Design review of a minibinder against a Streptomyces DUF6973 domain-containing protein

The binder covered a largely helical face of the target, a DUF6973 domain-containing protein from Streptomyces. This surface combined small hydrophobic and charged side chains with a neighbouring patch of tryptophans and a methionine. All structures and effects on binding described here came from prediction, and none from laboratory measurement.

Target sequence: MWHEAVACAKYFYVCLDVAADSVWAAKQAKKTYSNSNKQNAYRHRIWQAIMTWHFGSKIAKAFGDAHEKKHKKSKKKSQREDSRVDFINNKVGRSIGSKITAWTMWGAKDAACKRCKKALKNGKLAMRR

Starting binder sequence: MALTPEQERKLRKARLERKVMAEEDRGHRKKRRVYEDPGLSFDDKAETAARIEDASVRRQGELEEEYRREEQ

This is the structural model for those sequences.
């Protein structure tokens, strides 16, 4: 289900690109990690990194926050913790993405994946408890 | 007149960059055609666009690998 639809009212093609980047990030994370917590952390970081490179930090934050809102009010503690971890990982992803200087989507995706993987190796990715 | 090895390397790199940009542009055109298709749902458009970009990125990586094999 696509929860960012409210943010998409004015920029239809931007919303489609955001959704396509989300699909890409999920597939990439599944290929990179089998552990679901590492998968989720990595997915959010590379998604937000690519969006920041693509559209800037303000737009990336708006879509990231909208994506996470469904879990903030869950009665389940695990879903509320997931949302808090996701906000942390989104912020780290935006920081990484703001420093990517590639001029093509290929270069940007390569840099995002490598830098987010390095951050996870160094224990800098927040993970669900 | 023959080009220096440095001039030839610069020309090979410029050719790679043009090929990569052409693949990027081709991907953008394919995505736009998908986005403008009224017969596709939002989710179908996003999934199809992701597949188009995956293929484009793969071909750009193949171009990069070919260039590396040609380097000294």
């Amino acid at each position: 289900m696509w929860h960012e639809a409210v943010a998409c009212a004015k920029y239809f093609y931007v919303c489609l690109d955001v959704a396509a980047d989300s699909v890409w990030a999920a597939k990439q994370a599944k290929k990179t990690y089998s552990n679901s917590n590492k998968q989720n952390a990595y997915r959010h970081r590379i998604w937000q990194a690519i969006m920041t490179w693509h559209f800037g930090s303000k737009i990336a934050k708006a879509f990231g926050d909208a994506h996470e809102k469904k879990h903030k009010k869950s009665k389940k503690k695990s879903q509320r913790e997931d949302s808090r971890v996701d906000f942390i990982n989104n912020k780290v992803g935006r920081s990484i993405g703001s420093k990517i200087t590639a001029w093509t989507m290929w270069g940007a995706k390569d840099a995002a994946c490598k830098r987010c993987k390095k951050a996870l190796k160094n224990g800098k990715l927040a993970m669900r408890r | 007149m023959a080009l220096t090895p440095e001039q030839e390397r610069k020309l090979r790199k410029a050719r790679l960059e043009r090929k990569v940009m052409a693949e990027e542009d081709r991907g953008h055109r394919k995505k736009r055609r998908v986005y403008e298709d009224p017969g596709l749902s939002f989710d179908d458009k996003a999934e199809t666009a992701a597949r188009i970009e995956d293929a484009s990125v793969r071909r750009q990586g193949e171009l990069e690998e070919e260039y590396r094999r040609e380097e000294q």

The 72-residue binder met the target with two helices. Each design added mutations to the best design so far, initially the starting binder, and was judged against it.

The short version for p.Leu16Ala/p.Glu64Gln was that binding was predicted to stay about the same. Binder position 16, in the first helix, made no steady contact with either side chain. In the second helix, Gln64 rested against target Trp106 as the glutamate had. Binder Glu17 lost contact with target Trp103, and the starting binder was kept.

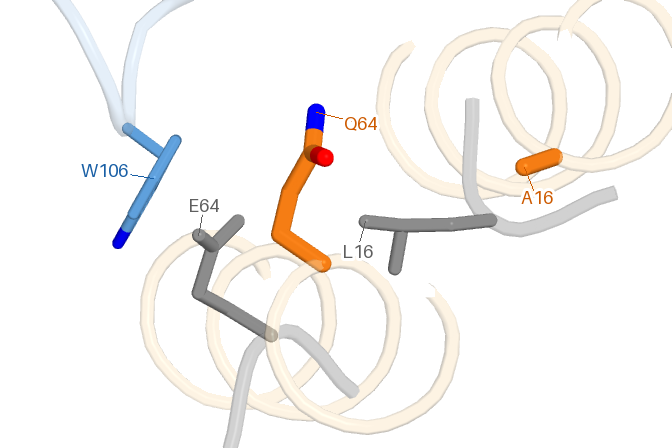
Close-up of p.Leu16Ala/p.Glu64Gln with target Trp106; in close-ups, old side chains are gray, new ones orange and target residues blue. These views use one predicted model apiece and draw its polar contacts as dashes; a bond that most other predictions lack is treated as absent in the text.

The pair p.Ala49Gln/p.Asp54Glu was predicted to weaken binding greatly. In the second helix, Ala49 had grazed target Ala20 and Asp54 had formed a salt bridge with target Lys27. The variant could not be placed reliably, perhaps because a longer side chain crowded the interface.

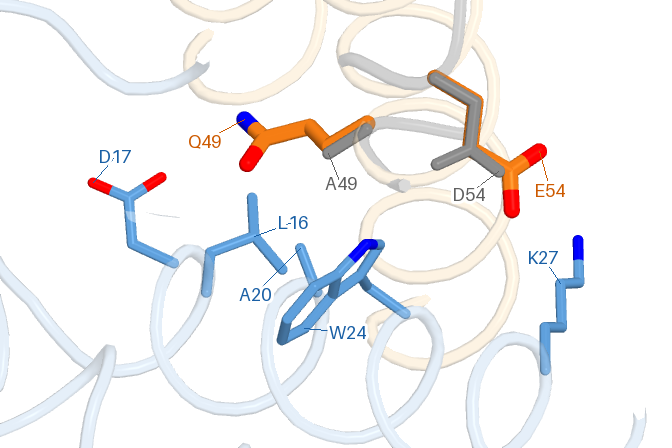
p.Ala49Gln/p.Asp54Glu with target Leu16, Asp17, Ala20, Trp24 and Lys27.

When p.Glu24Ile/p.Gln60Tyr was modeled, the complex was severely destabilized. Binder Glu24, in the first helix, had lain against target Thr104 and Met105 and hydrogen-bonded to the Met105 backbone, which an isoleucine side chain cannot do. Binder Gln60 had leaned on target Trp106. No dependable pose emerged to show which change mattered.

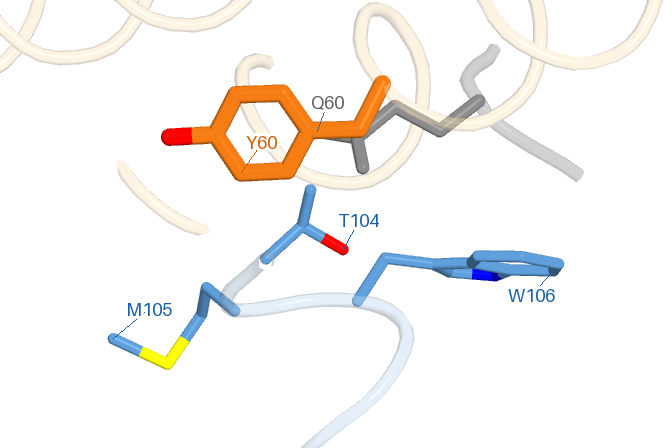
p.Gln60Tyr with target Thr104, Met105 and Trp106.

Given p.Glu17Asp/p.Phe42Gln, the design was expected to bind far less well than the best design so far, and its position was uncertain. Binder Glu17 had touched target Trp103, while Phe42, early in the second helix, had nestled among target Trp2, Phe12, Cys15, Leu16 and Ala19. Polar glutamine probably suited that hydrophobic patch poorly.

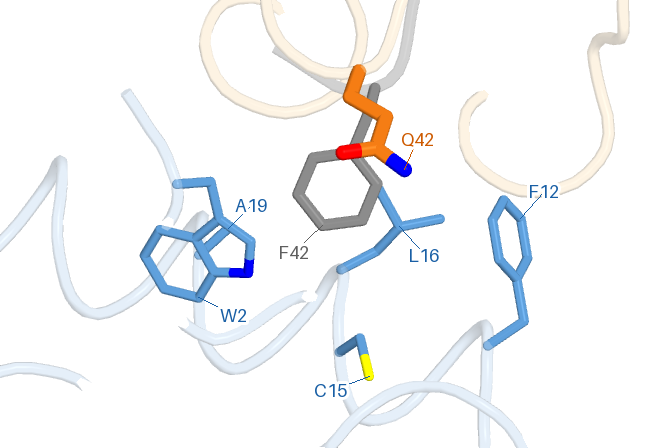
p.Phe42Gln, laid onto the earlier pose, with target Trp2, Phe12, Cys15, Leu16 and Ala19.

In the model, p.Glu24Phe/p.Asp54Lys rendered the binder much less sticky, with no trustworthy placement. Phenylalanine could not supply Glu24's hydrogen bond to target Met105, and lysine put a positive charge where Asp54 had paired with target Lys27. Either could have been costly.

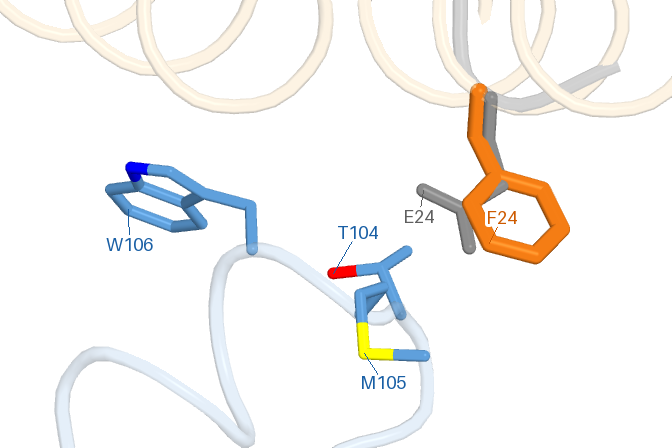
p.Glu24Phe, laid onto the earlier pose, with target Thr104, Met105 and Trp106.

The predicted affinity of p.Asp54Leu/p.Val57Ile sank far below that of the best design so far, and no pose was convincing. Leucine gave up the salt bridge to target Lys27, and isoleucine added bulk where Val57 had met target Trp106. Since glutamate had also fared badly at binder position 54, aspartate's length may have mattered along with its charge, though each replacement came with another mutation.

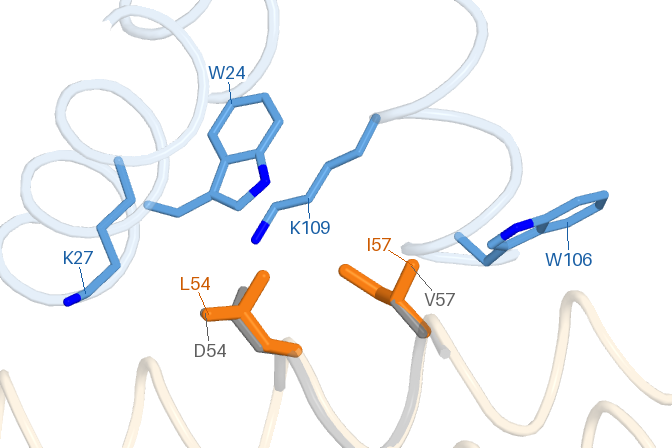
p.Asp54Leu/p.Val57Ile with target Trp24, Lys27, Trp106 and Lys109.

For p.Glu36Gln/p.Ala49Ser, the short version was worse predicted binding. Binder Glu36, in the first helix, had hydrogen-bonded to target Tyr13, whereas neutral Gln36 held no steady contact. Ser49 only brushed target Asp17 and Ala20, apparently too little to compensate.

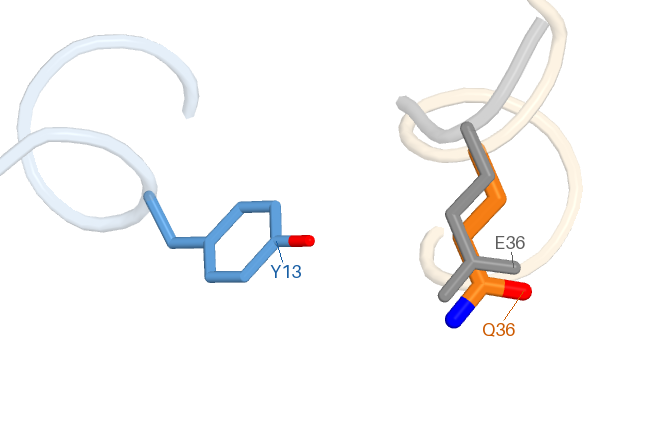
p.Glu36Gln with target Tyr13.

The mutations p.Glu24Lys/p.Phe42Gly sharply weakened predicted binding and left the pose unresolved. Lysine reversed the charge of the binder residue that had bonded to the target Met105 backbone. Glycine removed the ring from the patch around target Leu16 and, being flexible, may also have loosened the helix.

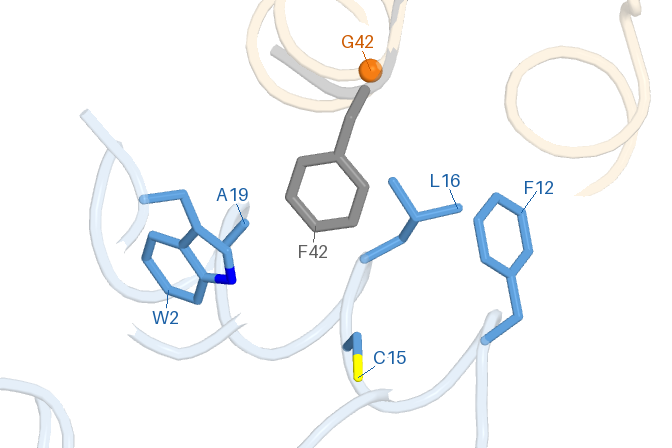
p.Phe42Gly, laid onto the earlier pose, with target Trp2, Phe12, Cys15, Leu16 and Ala19.

When p.Lys31Gln/p.Tyr35His was modeled, the complex was greatly destabilized and lacked a reliable arrangement. Both first-helix residues had engaged target Asp17, Lys31 by a salt bridge and Tyr35 by a hydrogen bond. Tyr35 had also covered target Tyr13 and Leu16. Neutral glutamine and the smaller histidine probably could not maintain that hold.

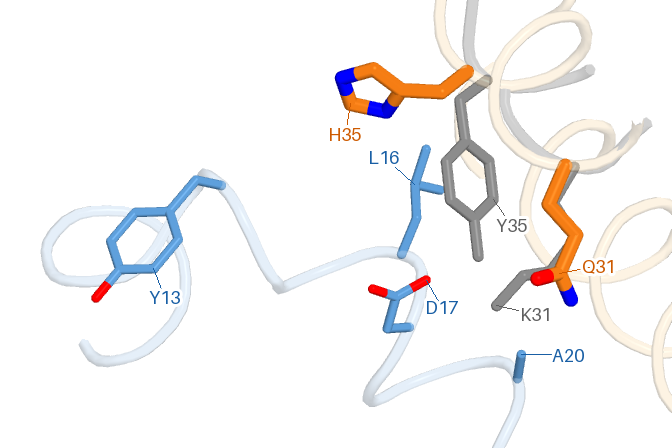
p.Lys31Gln/p.Tyr35His with target Tyr13, Leu16, Asp17 and Ala20.

Given p.Lys13Phe/p.Leu16Ala, the design was expected to surpass the best design so far by a wide margin. Neither first-helix position had made steady contact before. Now Phe13 lay against target Trp103, Ala16 grazed it, and binder Glu64 reached it too. Binder Glu53 also no longer sat near the like charge of target Asp21. Ala16 had brought no gain alongside Gln64, so the new aromatic contact was the likelier cause, though Phe13 was not tried alone. Both mutations were carried forward.

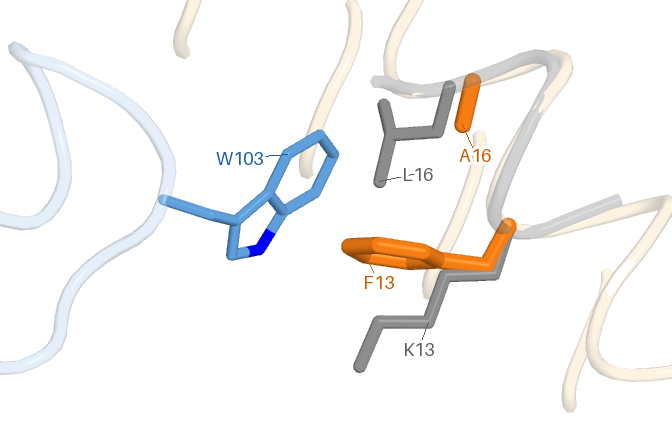
p.Lys13Phe/p.Leu16Ala with target Trp103, the old binder laid onto the new pose.

With p.Glu17Gln/p.Glu53Asp, the binder was predicted to be stickier. Gln17 settled against target Trp103, which Glu17 had only skimmed, and binder Ala16 closed on the same ring. Binder Ala49 gained contact with target Leu16. Yet Asp53 traded faint contacts with target Met105 and Lys109 for a place near the like charges of target Asp17 and Asp21. Binder Tyr35 and Glu36 also lost their hydrogen bonds, and Lys45 left target Leu16. Better packing plausibly outweighed these costs, and this became the best design so far.

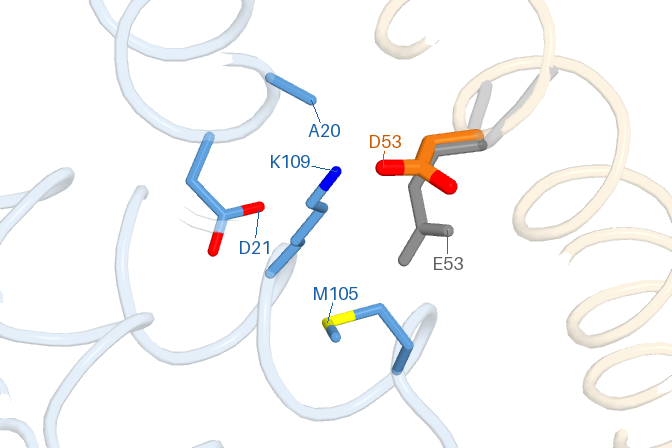
p.Glu53Asp with target Ala20, Asp21, Met105 and Lys109.

The predicted affinity of p.Asp44Glu/p.Glu64Gln fell far below that of the best design so far. Binder position 44 made no steady contact either way. Glu64, however, now hydrogen-bonded to target Trp103 and Thr104 and lay against both of them and Trp106, whereas Gln64 kept only Trp106. The pose shifted, with binder Phe13, Ala16 and Gln17 leaving Trp103 and Glu24 returning to target Thr104 and Met105.

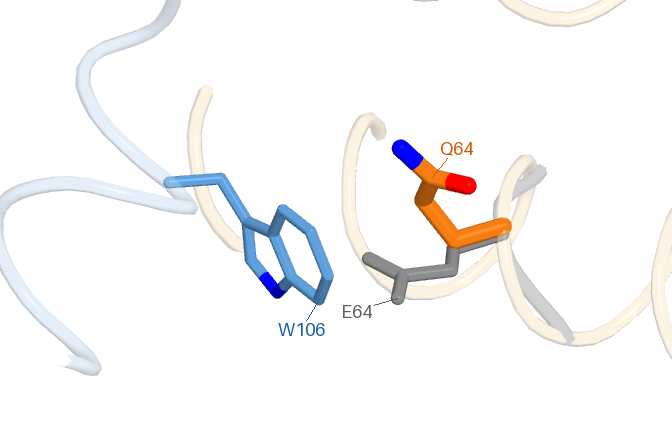
p.Glu64Gln with target Trp106, the old binder laid onto the new pose.

In short, p.Arg26Glu/p.Glu64Gln was predicted to bind much worse. Binder position 26, in the first helix, had no steady contact with either charge. Gln64 again lost the hydrogen bonds, and binder Phe13, Ala16 and Gln17 again released target Trp103, pointing to the shared mutation.

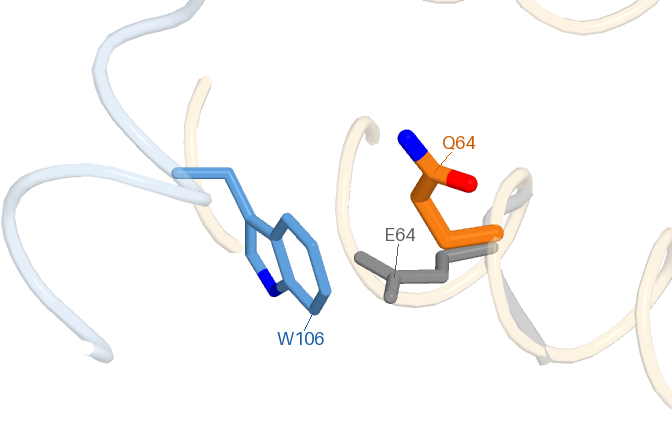
p.Glu64Gln with target Trp106, the old binder laid onto the new pose.

The combination p.Arg33Ala/p.Glu64Gln was predicted to weaken binding greatly. Neither Arg33 nor Ala33 engaged the target steadily, and the same contacts around target Trp103 disappeared. Glutamine at position 64 had been tolerated in the starting binder, so the carboxylate probably became important once it hydrogen-bonded to target Trp103 and Thr104.

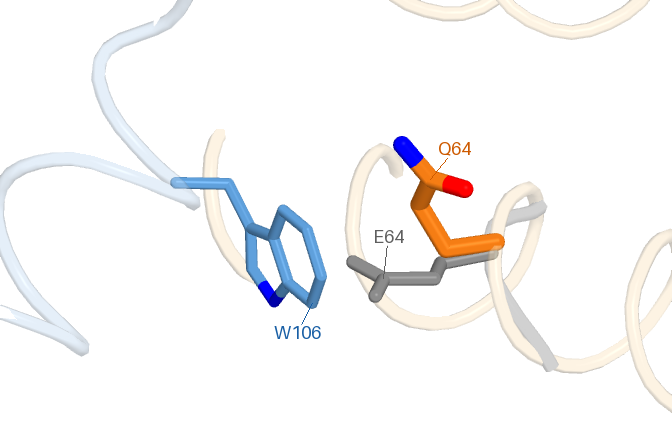
p.Glu64Gln with target Trp106, the old binder laid onto the new pose.

When p.Asp54Thr/p.Gly61Ala was modeled, the complex was strongly destabilized, with no credible pose. Binder Asp54 had by now only brushed target Trp24, and Gly61 had grazed target Trp106. Such light contacts did not explain the loss, although room beside Trp106 may have been limited.

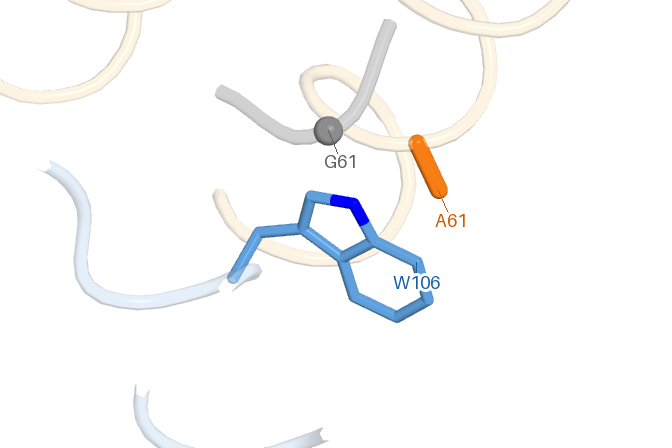
p.Gly61Ala with target Trp106.

Given p.Glu47Leu/p.Glu64Gln, the design was expected to fall far short of the best design so far. In the second helix, Leu47 exchanged a salt bridge with target Lys27 for contact with target Val23. Gln64 again kept only target Trp106, and binder Ala16 and Val20 left target Trp103. Since Gln64 had accompanied similar losses before, the leucine's own effect was unclear.

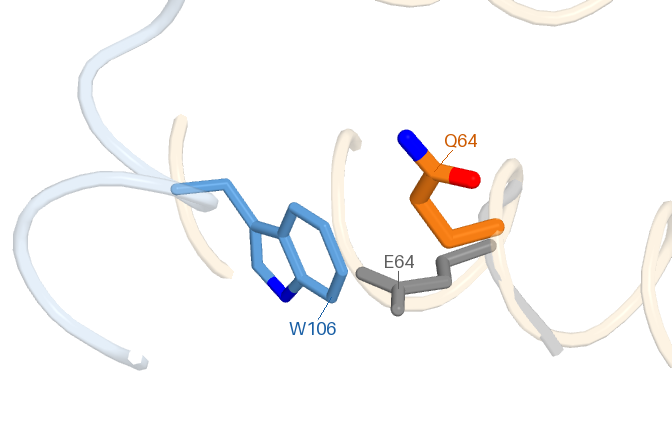
p.Glu64Gln with target Trp106, the old binder laid onto the new pose.

In the model, p.Asp53Leu/p.Gln60Leu made the binder far less sticky and left its placement in doubt. Leu53 removed a like charge near target Asp17 and Asp21, but put a hydrophobic group at that polar site. Leu60 could not make Gln60's hydrogen bond to the target Met105 backbone. Either might have outweighed any relief of repulsion.

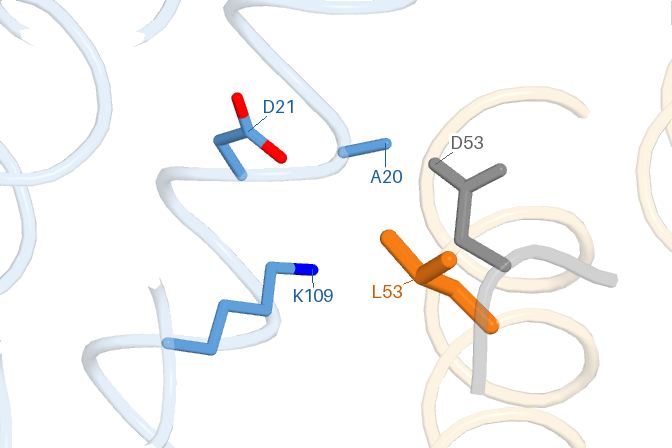
p.Asp53Leu with target Ala20, Asp21 and Lys109.

The computed affinity of p.Phe13Lys/p.Glu64Ile dropped well below that of the best design so far, a large loss. Lys13 lost the ring's contact with target Trp103, and Ile64 touched only target Trp106, without hydrogen bonds. Binder Met21 met Trp103 and Glu24 returned to target Thr104 and Met105, but these apparently could not replace what was lost.

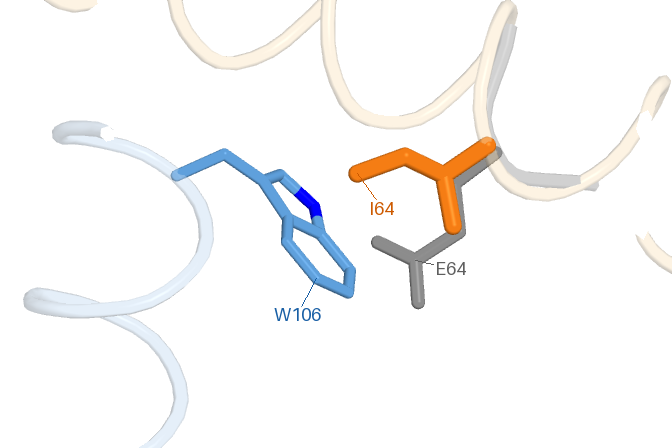
p.Glu64Ile with target Trp106, the old binder laid onto the new pose.

The short version for p.Ala50Met/p.Gly61Pro was much worse predicted binding. Met50 kept alanine's contacts with target Ala20 and Val23 and reached Trp24 and Lys27, while Pro61 pressed more fully on target Trp106. However, binder Val57 left target Lys109 and Glu64 lost its packing against target Thr104. Methionine's bulk or proline's distortion of the helix may have spoiled the fit despite the added contact.

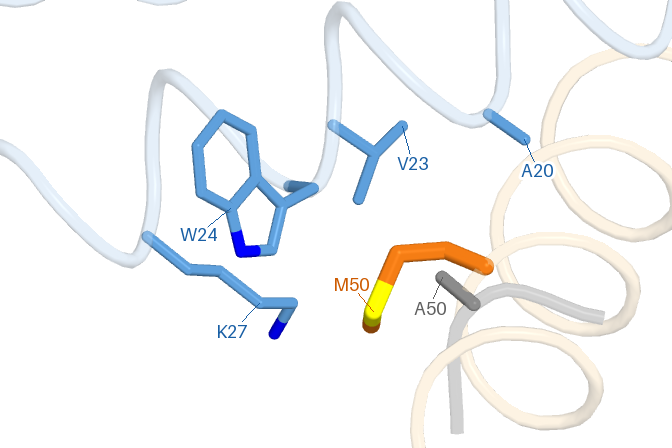
p.Ala50Met with target Ala20, Val23, Trp24 and Lys27.

The best design overall carried p.Lys13Phe/p.Leu16Ala/p.Glu17Gln/p.Glu53Asp. It was predicted to bind far better than the starting binder, through a confidently modeled interface.

Final binder sequence: MALTPEQERKLRFARAQRKVMAEEDRGHRKKRRVYEDPGLSFDDKAETAARIDDASVRRQGELEEEYRREEQ

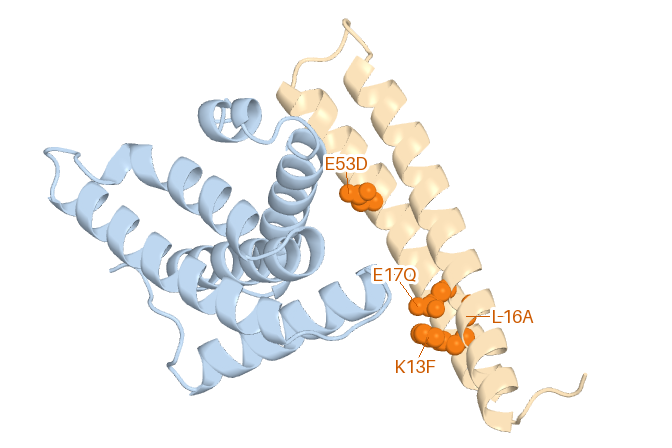
The final complex, with the target pale blue, the binder pale orange and side chains differing from the start as orange spheres.

The predictions favored a binder that surrounded target Trp103, using an aromatic ring at position 13, a small residue at 16, glutamine at 17, and Val20 and Tyr67 alongside. They favored glutamate at 64 to hydrogen-bond to target Trp103 and Thr104, glutamine at 60 for the target Met105 backbone, and valine at 57 against target Met105, Trp106 and Lys109. Along the target helix, they favored aromatic binder residues at 35 and 42 over target Leu16 and its neighbours, and alanines at 46, 49 and 50. Binder Lys31 and Glu47 supplied opposite charges for target Asp17 and Lys27.

Because mutations came in pairs, these preferences remained inferences, and Asp53 may have been merely tolerated near the target's acids. The predictions argued against replacing binder Glu64 once it was hydrogen-bonded, stripping the ring from 42, substituting Asp54, removing polar groups that bonded to the target backbone, and adding bulk or proline where the second helix lay close to the target.